# Designing a minibinder for a YbjN domain-containing protein

Our target is a YbjN domain-containing protein from the TACK group.

Target sequence: MLSEDLVKKVKDILDGMNVRYEEGKVKDATFLISLWRTDKWDELEIDIVISPGNLVVLFSTLPVSSEGRENWLLNKNWDYNFAHFATDISGNVIVVSNIRGEDVSEELMRLSLASIIRAADDLKEAIEEESGNTIR

Starting binder: MEPKEEATITLRRQTRDGEIVHTSDIFVYEDDDIITYAIEGEVSTPEGVLFESRLILRFPKSEDFLLR

In silico complex, binder last:
């Protein structure tokens, strides 16, 4: 699949979902920044990188440090079929999903996005429970 | 090292508490085998920066590595 065709396919899917996003192109890749409202996040950023190497990377970097919750994050990775927790260089928690470009479909994109959103919501719920469940 | 190319993507959203700005600065580095995208993200308000992130994505130039 030509890179331009893949970009159009991804954008058409997002447009069909009524998702607000901004597009940038750098080198041979297309970057999309999208914003989502979820059950736990008023504004969840999900970024999508469409690479010339036939790979689509979806990720959300969360304003949550991974320090002190590494085991929780690793254990939670059993809960998500199409995404996983990781960390960025700054130590922030990220949620990542990778799709081979030739496998991109509306169904798979929705599954990946849903897994990212569920993981992000689960983390925020856990943090809220920590705050409301001070040591007693 | 200097990047081969860079770009900035900005998404602005108005809230009842003011404008929130999501910015990604992307820097591209390239060698014979790999294209590297260094992504520096920021979320800010008029009062200041709420959040910063740094991520590196590496894409091999050969599709064979995508299937490993």
């Amino acid at each position: 699949m030509l890179s331009e065709d893949l970009v159009k396919k991804v954008k058409d899917i997002l447009d069909g979902m009524n998702v607000r996003y901004e597009e940038g192109k750098v080198k041979d890749a297309t970057f999309l920044i999208s914003l989502w409202r979820t059950d736990k996040w008023d504004e969840l950023e999900i970024d999508i990188v469409i690479s010339p190497g036939n790979l689509v990377v979806l990720f959300s970097t969360l304003p949550v440090s991974s320090e002190g919750r590494e085991n929780w994050l690793l254990n939670k990775n059993w809960d998500y079929n199409f995404a996983h927790f990781a960390t960025d260089i700054s130590g922030n928690v990220i949620v990542v999903s990778n799709i081979r470009g030739e496998d991109v479909s509306e169904e798979l994109m929705r599954l990946s996005l849903a897994s990212i959103i569920r993981a992000a919501d689960d983390l925020k719920e856990a943090i809220e429970e920590e705050s409301g469940n001070t040591i007693r | 090292m200097e990047p081969k190319e860079e770009a900035t993507i900005t998404l602005r959203r108005q809230t009842r508490d003011g404008e929130i700005v999501h910015t990604s600065d992307i820097f591209v580095y390239e060698d014979d085998d790999i294209i590297t995208y260094a992504i520096e993200g920021e979320v800010s308000t008029p009062e200041g920066v709420l959040f910063e992130s740094r991520l590196i994505l590496r894409f091999p130039k050969s599709e064979d590595f995508l299937l490993r």

Every structure here is predicted, and every binding change is a computer model's judgment rather than a measurement.

## Contacts along the binder's strands

We begin with E5L, H22F and F51Q. Binder Glu5 hydrogen-bonds to the target's Lys27 backbone, His22 bonds to target Glu43 and Glu45, and Phe51 rests against target Thr61, Leu62, Pro63 and Asn92. This mutant loses predicted affinity relative to the parent, our best design so far. It has no reliable placement, perhaps because polar anchors and aromatic packing disappear together.

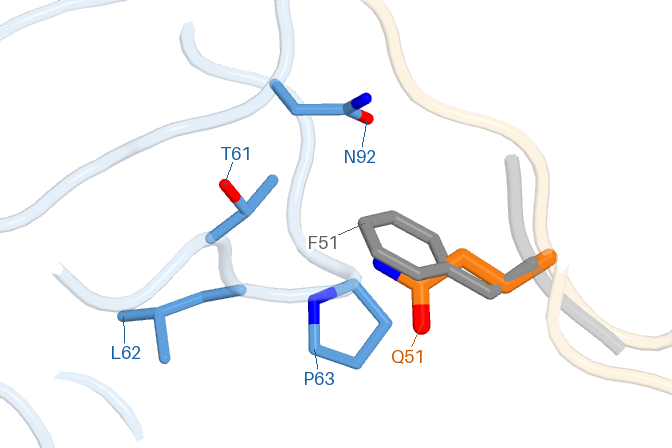
F51Q beside target Thr61, Leu62, Pro63 and Asn92, with the old side chain gray, the new orange and target residues blue. Only one of the repeated predictions is pictured each time, with dashes for its possible hydrogen bonds; only those that persist from model to model count as bonds in the text.

Next come R12V, V43A and I56V. Binder Arg12 makes a backbone hydrogen bond to target Arg20, Val43 grazes target Glu45, and Ile56 leans on target Ile89. With these swaps, the binder is expected to bind less tightly. The model cannot place it confidently, and the smaller side chains may weaken packing or the fold.

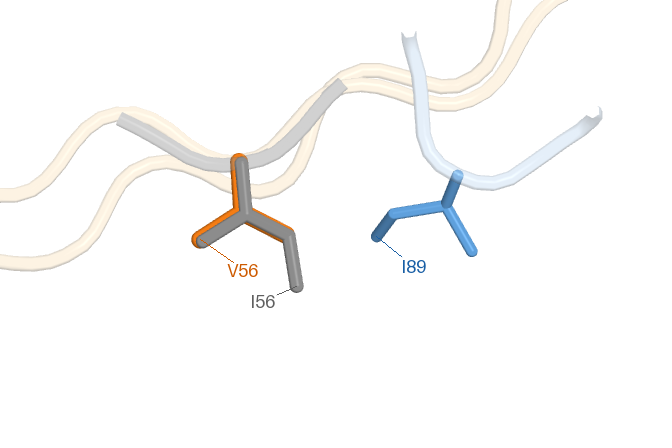
I56V beside target Ile89.

Let's talk about E5S, L11M, V43I and F51S. We have met three of these positions; the other, binder Leu11, lies across target Arg20, Tyr21, Glu22, Ile33 and Leu35. The combination hurts predicted binding. Binder Ser5 holds nothing steadily, Met11 loses target Arg20, and Ser51 reaches only target Pro63, so reduced coverage is a plausible cause.

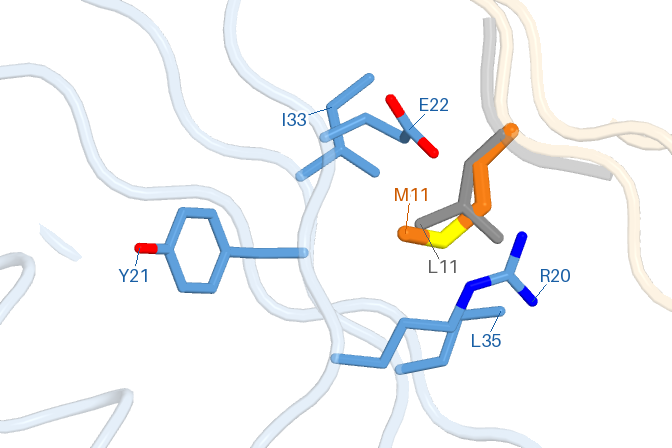
L11M with target Arg20, Tyr21, Glu22, Ile33 and Leu35.

Now take E5S, L11N and E30M. The binder's Glu5 and Glu30 both engage target Lys27, the latter through a salt bridge, while Leu11 covers target Ile33 and Leu35. This mutant is predicted to stick worse than the parent. No dependable pose emerges; removing both acids and putting an amide against greasy side chains could each contribute.

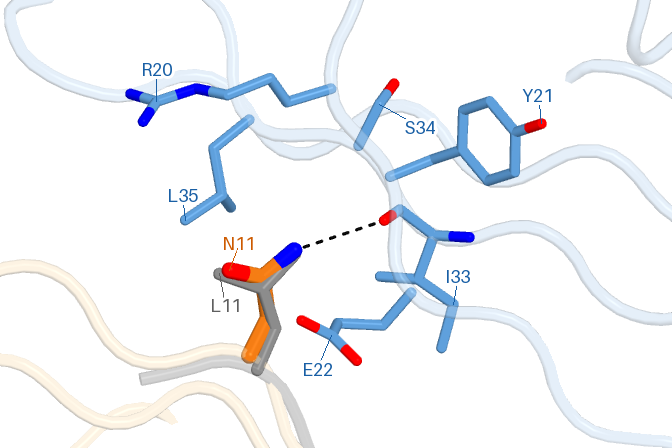
L11N with target Arg20, Tyr21, Glu22, Ile33, Ser34 and Leu35.

Consider T10V, R12Y, F51W and E63S. Binder Thr10 brushes target Glu22, Arg12 bonds to target Arg20, Phe51 sits by target Pro63, and Glu63 has no stable partner. If these are introduced, the computed verdict is impairment. The new residues keep the same contacts, leaving the loss unexplained.

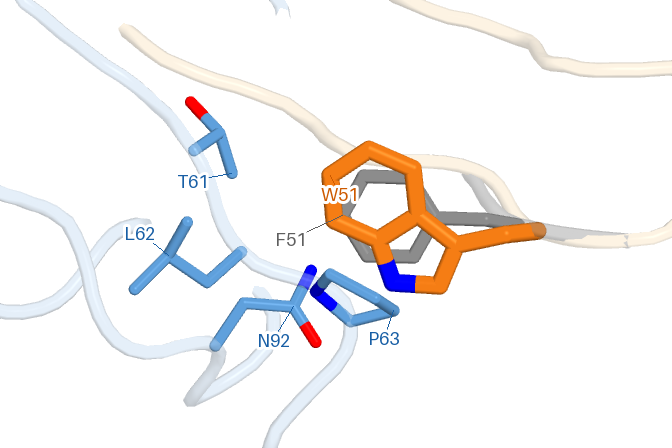
F51W against target Thr61, Leu62, Pro63 and Asn92.

## The fourth strand and nearby contacts

Our next swaps are R13E, L55F and L57M. Binder Arg13 forms a salt bridge with target Glu43, while Leu55 and Leu57 touch target Phe59 and Val49, respectively. Together they give a predicted affinity that is roughly conserved, and the parent stays. Binder Glu13 now faces a like charge, but Phe55 adds target Ile94 and Met57 adds target Phe31 and Val57. Extra packing may offset the repulsion.

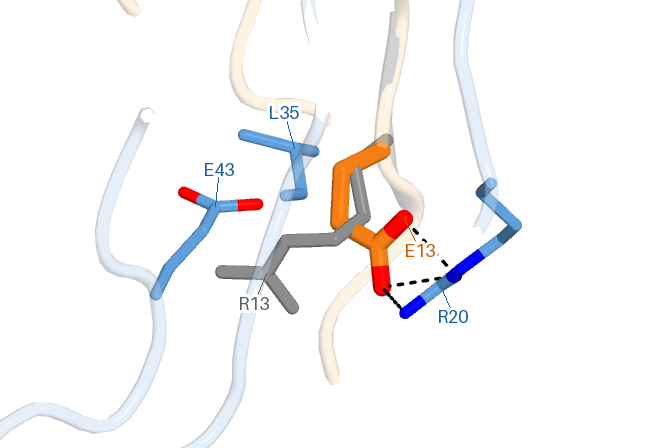
R13E near target Arg20, Leu35 and Glu43.

Then we have I9L, L55E, L57T and F59S. Binder Ile9 covers target Glu22, Gly24, Phe31 and Ile33; the other three meet a largely hydrophobic surface including target Val49, Leu55, Val57 and Phe59. This mutant loses a great deal of predicted affinity. Its position becomes uncertain, probably because polar side chains suit that oily surface poorly.

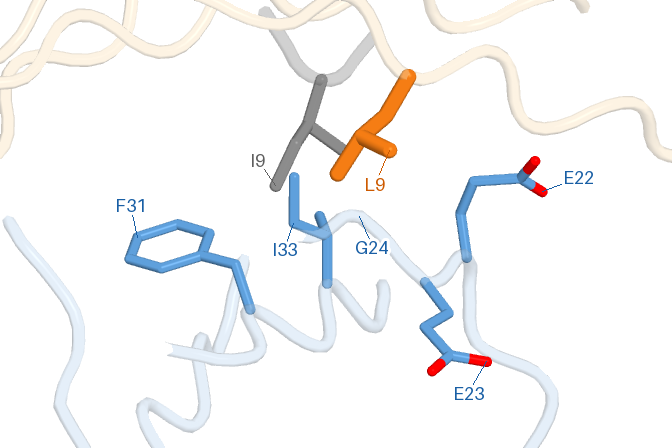
I9L among target Glu22, Glu23, Gly24, Phe31 and Ile33.

Here is a single swap, S53L, where the binder's serine sits against target Thr61. With it, the binder is expected to bind far less tightly. The model finds no convincing arrangement, suggesting that this spot cannot accommodate a bulky, nonpolar side chain.

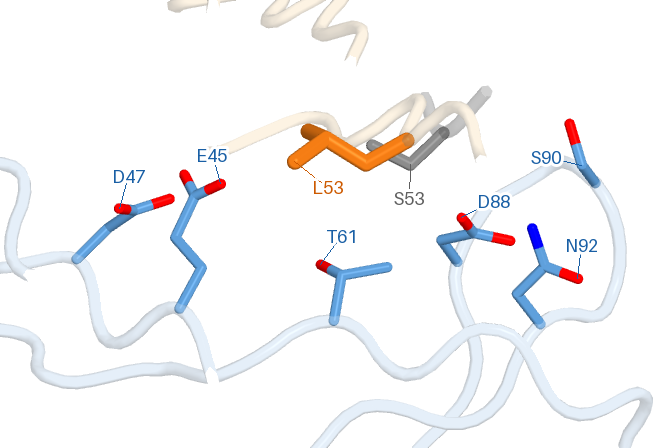
S53L amid target Glu45, Asp47, Thr61, Asp88, Ser90 and Asn92.

Let's turn to E5R, E30M and L66W. Both binder glutamates engage target Lys27, and Leu66, in a loop, touches target Asn54 and Leu55. These swaps hurt predicted binding. Binder Trp66 keeps those contacts and bonds to the target's Gly53 backbone, but Arg5 and Met30 find no lasting partners. Releasing the lysine likely outweighs the new bond.

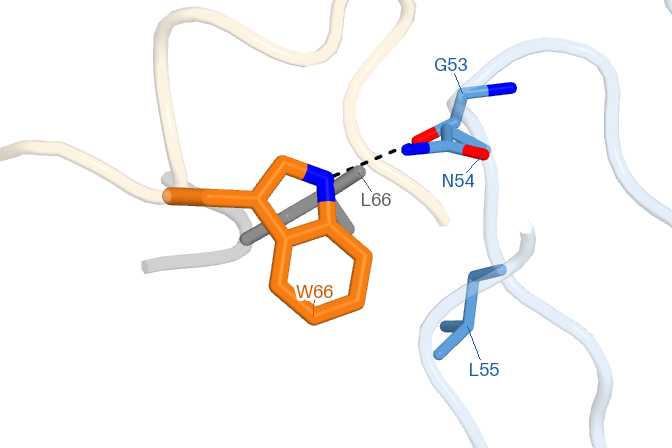
L66W beside target Gly53, Asn54 and Leu55.

## The surface around target Phe31 and Ile33

Now S24L, on the binder's second strand, where serine only skims target Ile33, Glu45 and Asp47. This mutant is predicted to stick far better than the parent, and takes its place. Binder Leu24 settles against target Ile33 and Asp47, probably filling space that serine leaves empty and burying the isoleucine's hydrophobic surface.

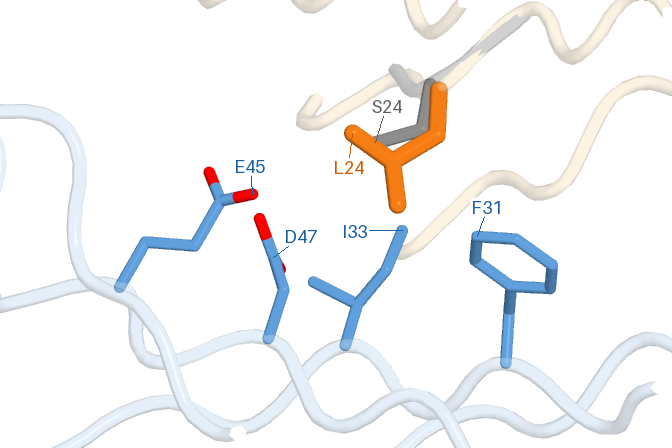
S24L with target Phe31, Ile33, Glu45 and Asp47.

On that parent, we try I9V, L11Y, L24A and Y37F. Binder Ile9, Leu11 and Leu24 all touch target Ile33, while Tyr37 covers target Val26, Ala29 and Phe31. The computed verdict for binding is impairment. Binder Val9 adds target Glu23 and Tyr11 keeps leucine's partners, but Ala24 trades target Ile33 and Asp47 for Phe31, which Phe37 releases. Shrinking position 24 plausibly reopens the gap.

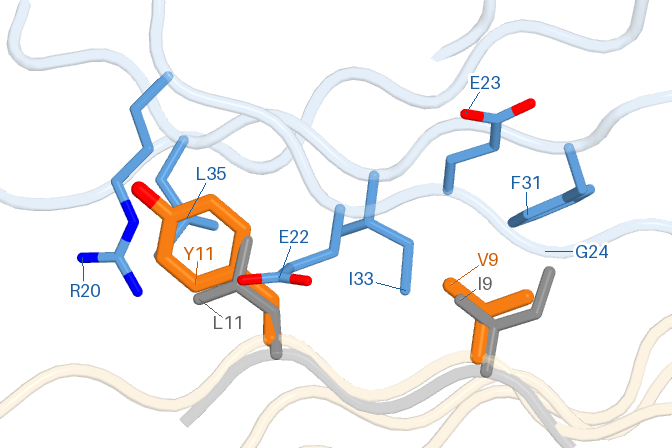
L11Y and I9V with target Arg20, Glu22, Glu23, Gly24, Phe31, Ile33 and Leu35.

We see I9V and L11Y again, now with T36D and I39V. Binder Thr36 has no regular contact, and Ile39 touches target Phe31. This set gives a predicted affinity that is improved, making it the new parent. Binder Val9 exchanges target Phe31 for Glu23, while Val39 keeps Phe31 and Leu57 gains it; Ile35 and Tyr37 reach target Lys27. Repacking may explain the gain, though no swap can claim it alone. The comparison also points to L24A or Y37F as the previous mutant's problem.

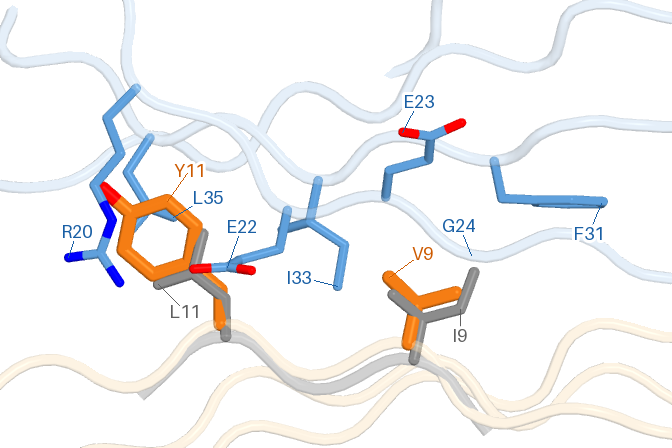
L11Y and I9V beside target Arg20, Glu22, Glu23, Gly24, Phe31, Ile33 and Leu35.

## Loops and interface margins

Next is D31N, at a binder loop residue with no consistent target contact. This mutant essentially keeps its predicted affinity, and we keep the parent. Asparagine finds no partner either, so the charge here seems to matter little.

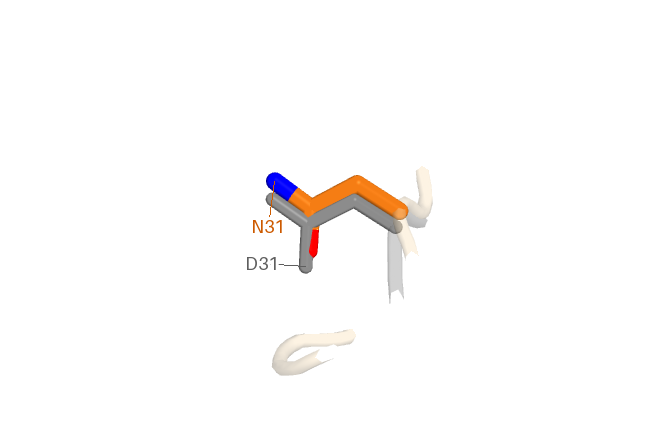
D31N, with no target residue close enough to draw.

Take V28E, S53Q and E63S. Binder Val28 touches target Lys27, Ser53 meets target Thr61, and Glu63 just reaches target Pro52. With these swaps, the binder is expected to bind less tightly. Binder Gln53 hydrogen-bonds to target Thr61 and Glu28 shifts to target Val26, but Glu5 loses its bond to target Lys27. As with leucine, a larger residue at 53 may disturb the fit, though here it has company.

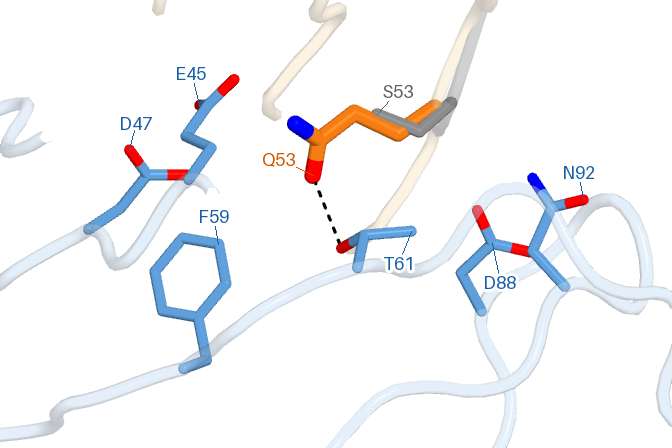
S53Q among target Glu45, Asp47, Phe59, Thr61, Asp88 and Asn92.

Let's look at L67Y, where the binder's leucine has no settled contact. It leaves predicted binding about the same, so the parent stands. Tyrosine also stays unengaged, which probably explains the indifference.

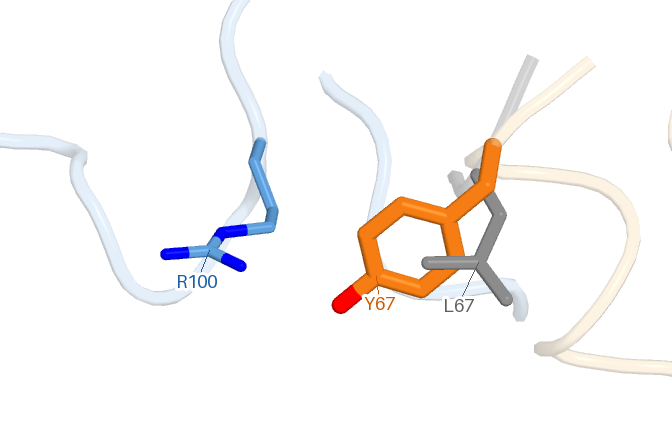
L67Y near target Arg100.

Now combine L67Y with K4V and I20T. Binder Lys4, like Leu67, holds nothing steadily, and Ile20 grazes target Glu43. This mutant is predicted to stick better than the parent and replaces it. Binder Thr20 hydrogen-bonds to target Glu43, Arg13 adds a salt bridge to target Asp42, and Val4 brushes target Lys27. Since L67Y alone changes little, the other swaps probably matter more, and a hydroxyl suits an acidic neighbor.

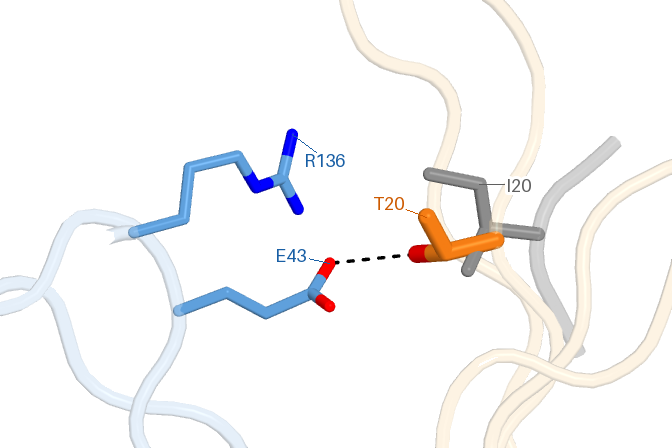
I20T with target Glu43 and Arg136.

Consider E30K, Y37H and F51A. Binder Glu30 pairs with target Lys27, Tyr37 covers target Val26, Lys27, Ala29 and Phe31, and Phe51 lies along target Thr61 to Pro63. If these are introduced, the computed verdict is severe impairment. No trustworthy pose remains, plausibly because charge repulsion arrives just as aromatic packing shrinks.

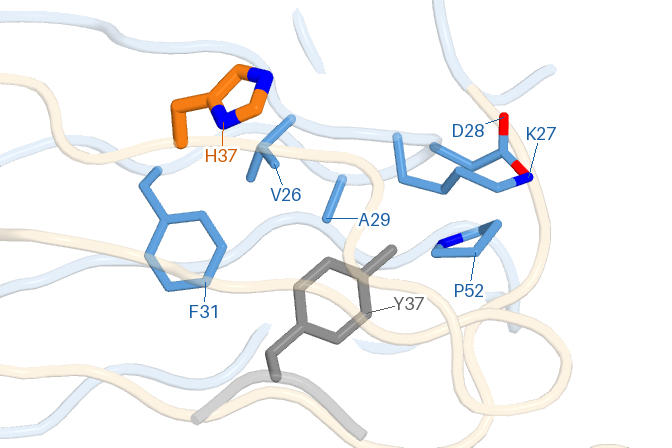
Y37H, laid onto the parent's pose, with target Val26, Lys27, Asp28, Ala29, Phe31 and Pro52.

## What this target wants

The best design carries K4V, I9V, L11Y, I20T, S24L, T36D, I39V and L67Y. Its interface is confidently modelled, and its predicted binding is far better than the starting binder's.

Final binder: MEPVEEATVTYRRQTRDGETVHTLDIFVYEDDDIIDYAVEGEVSTPEGVLFESRLILRFPKSEDFLYR

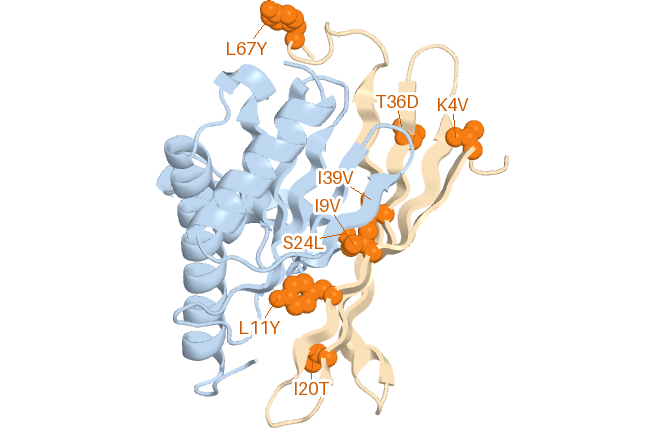
The final complex, with the target pale blue, the binder pale orange and side chains that differ from the start as orange spheres.

The predictions favor a hydrophobic center: most clearly leucine at binder position 24 against target Ile33, supported by Val9, Tyr11, Tyr37 and Val39. On the binder's fourth strand, they favor phenylalanine at 51, a small serine at 53 and nonpolar side chains at 55, 57 and 59.

Around that center, they favor complementary polar groups: binder Glu5 and Glu30 for target Lys27, and binder Arg13, Thr20 and His22 for the acidic patch of target Asp42, Glu43 and Glu45.

They disfavor bulk at binder position 53, polar replacements on the hydrophobic surface and loss of the acids facing target Lys27, although only S53L tests any of these alone. Single swaps at the binder's unengaged loop positions 31 and 67 make little predicted difference.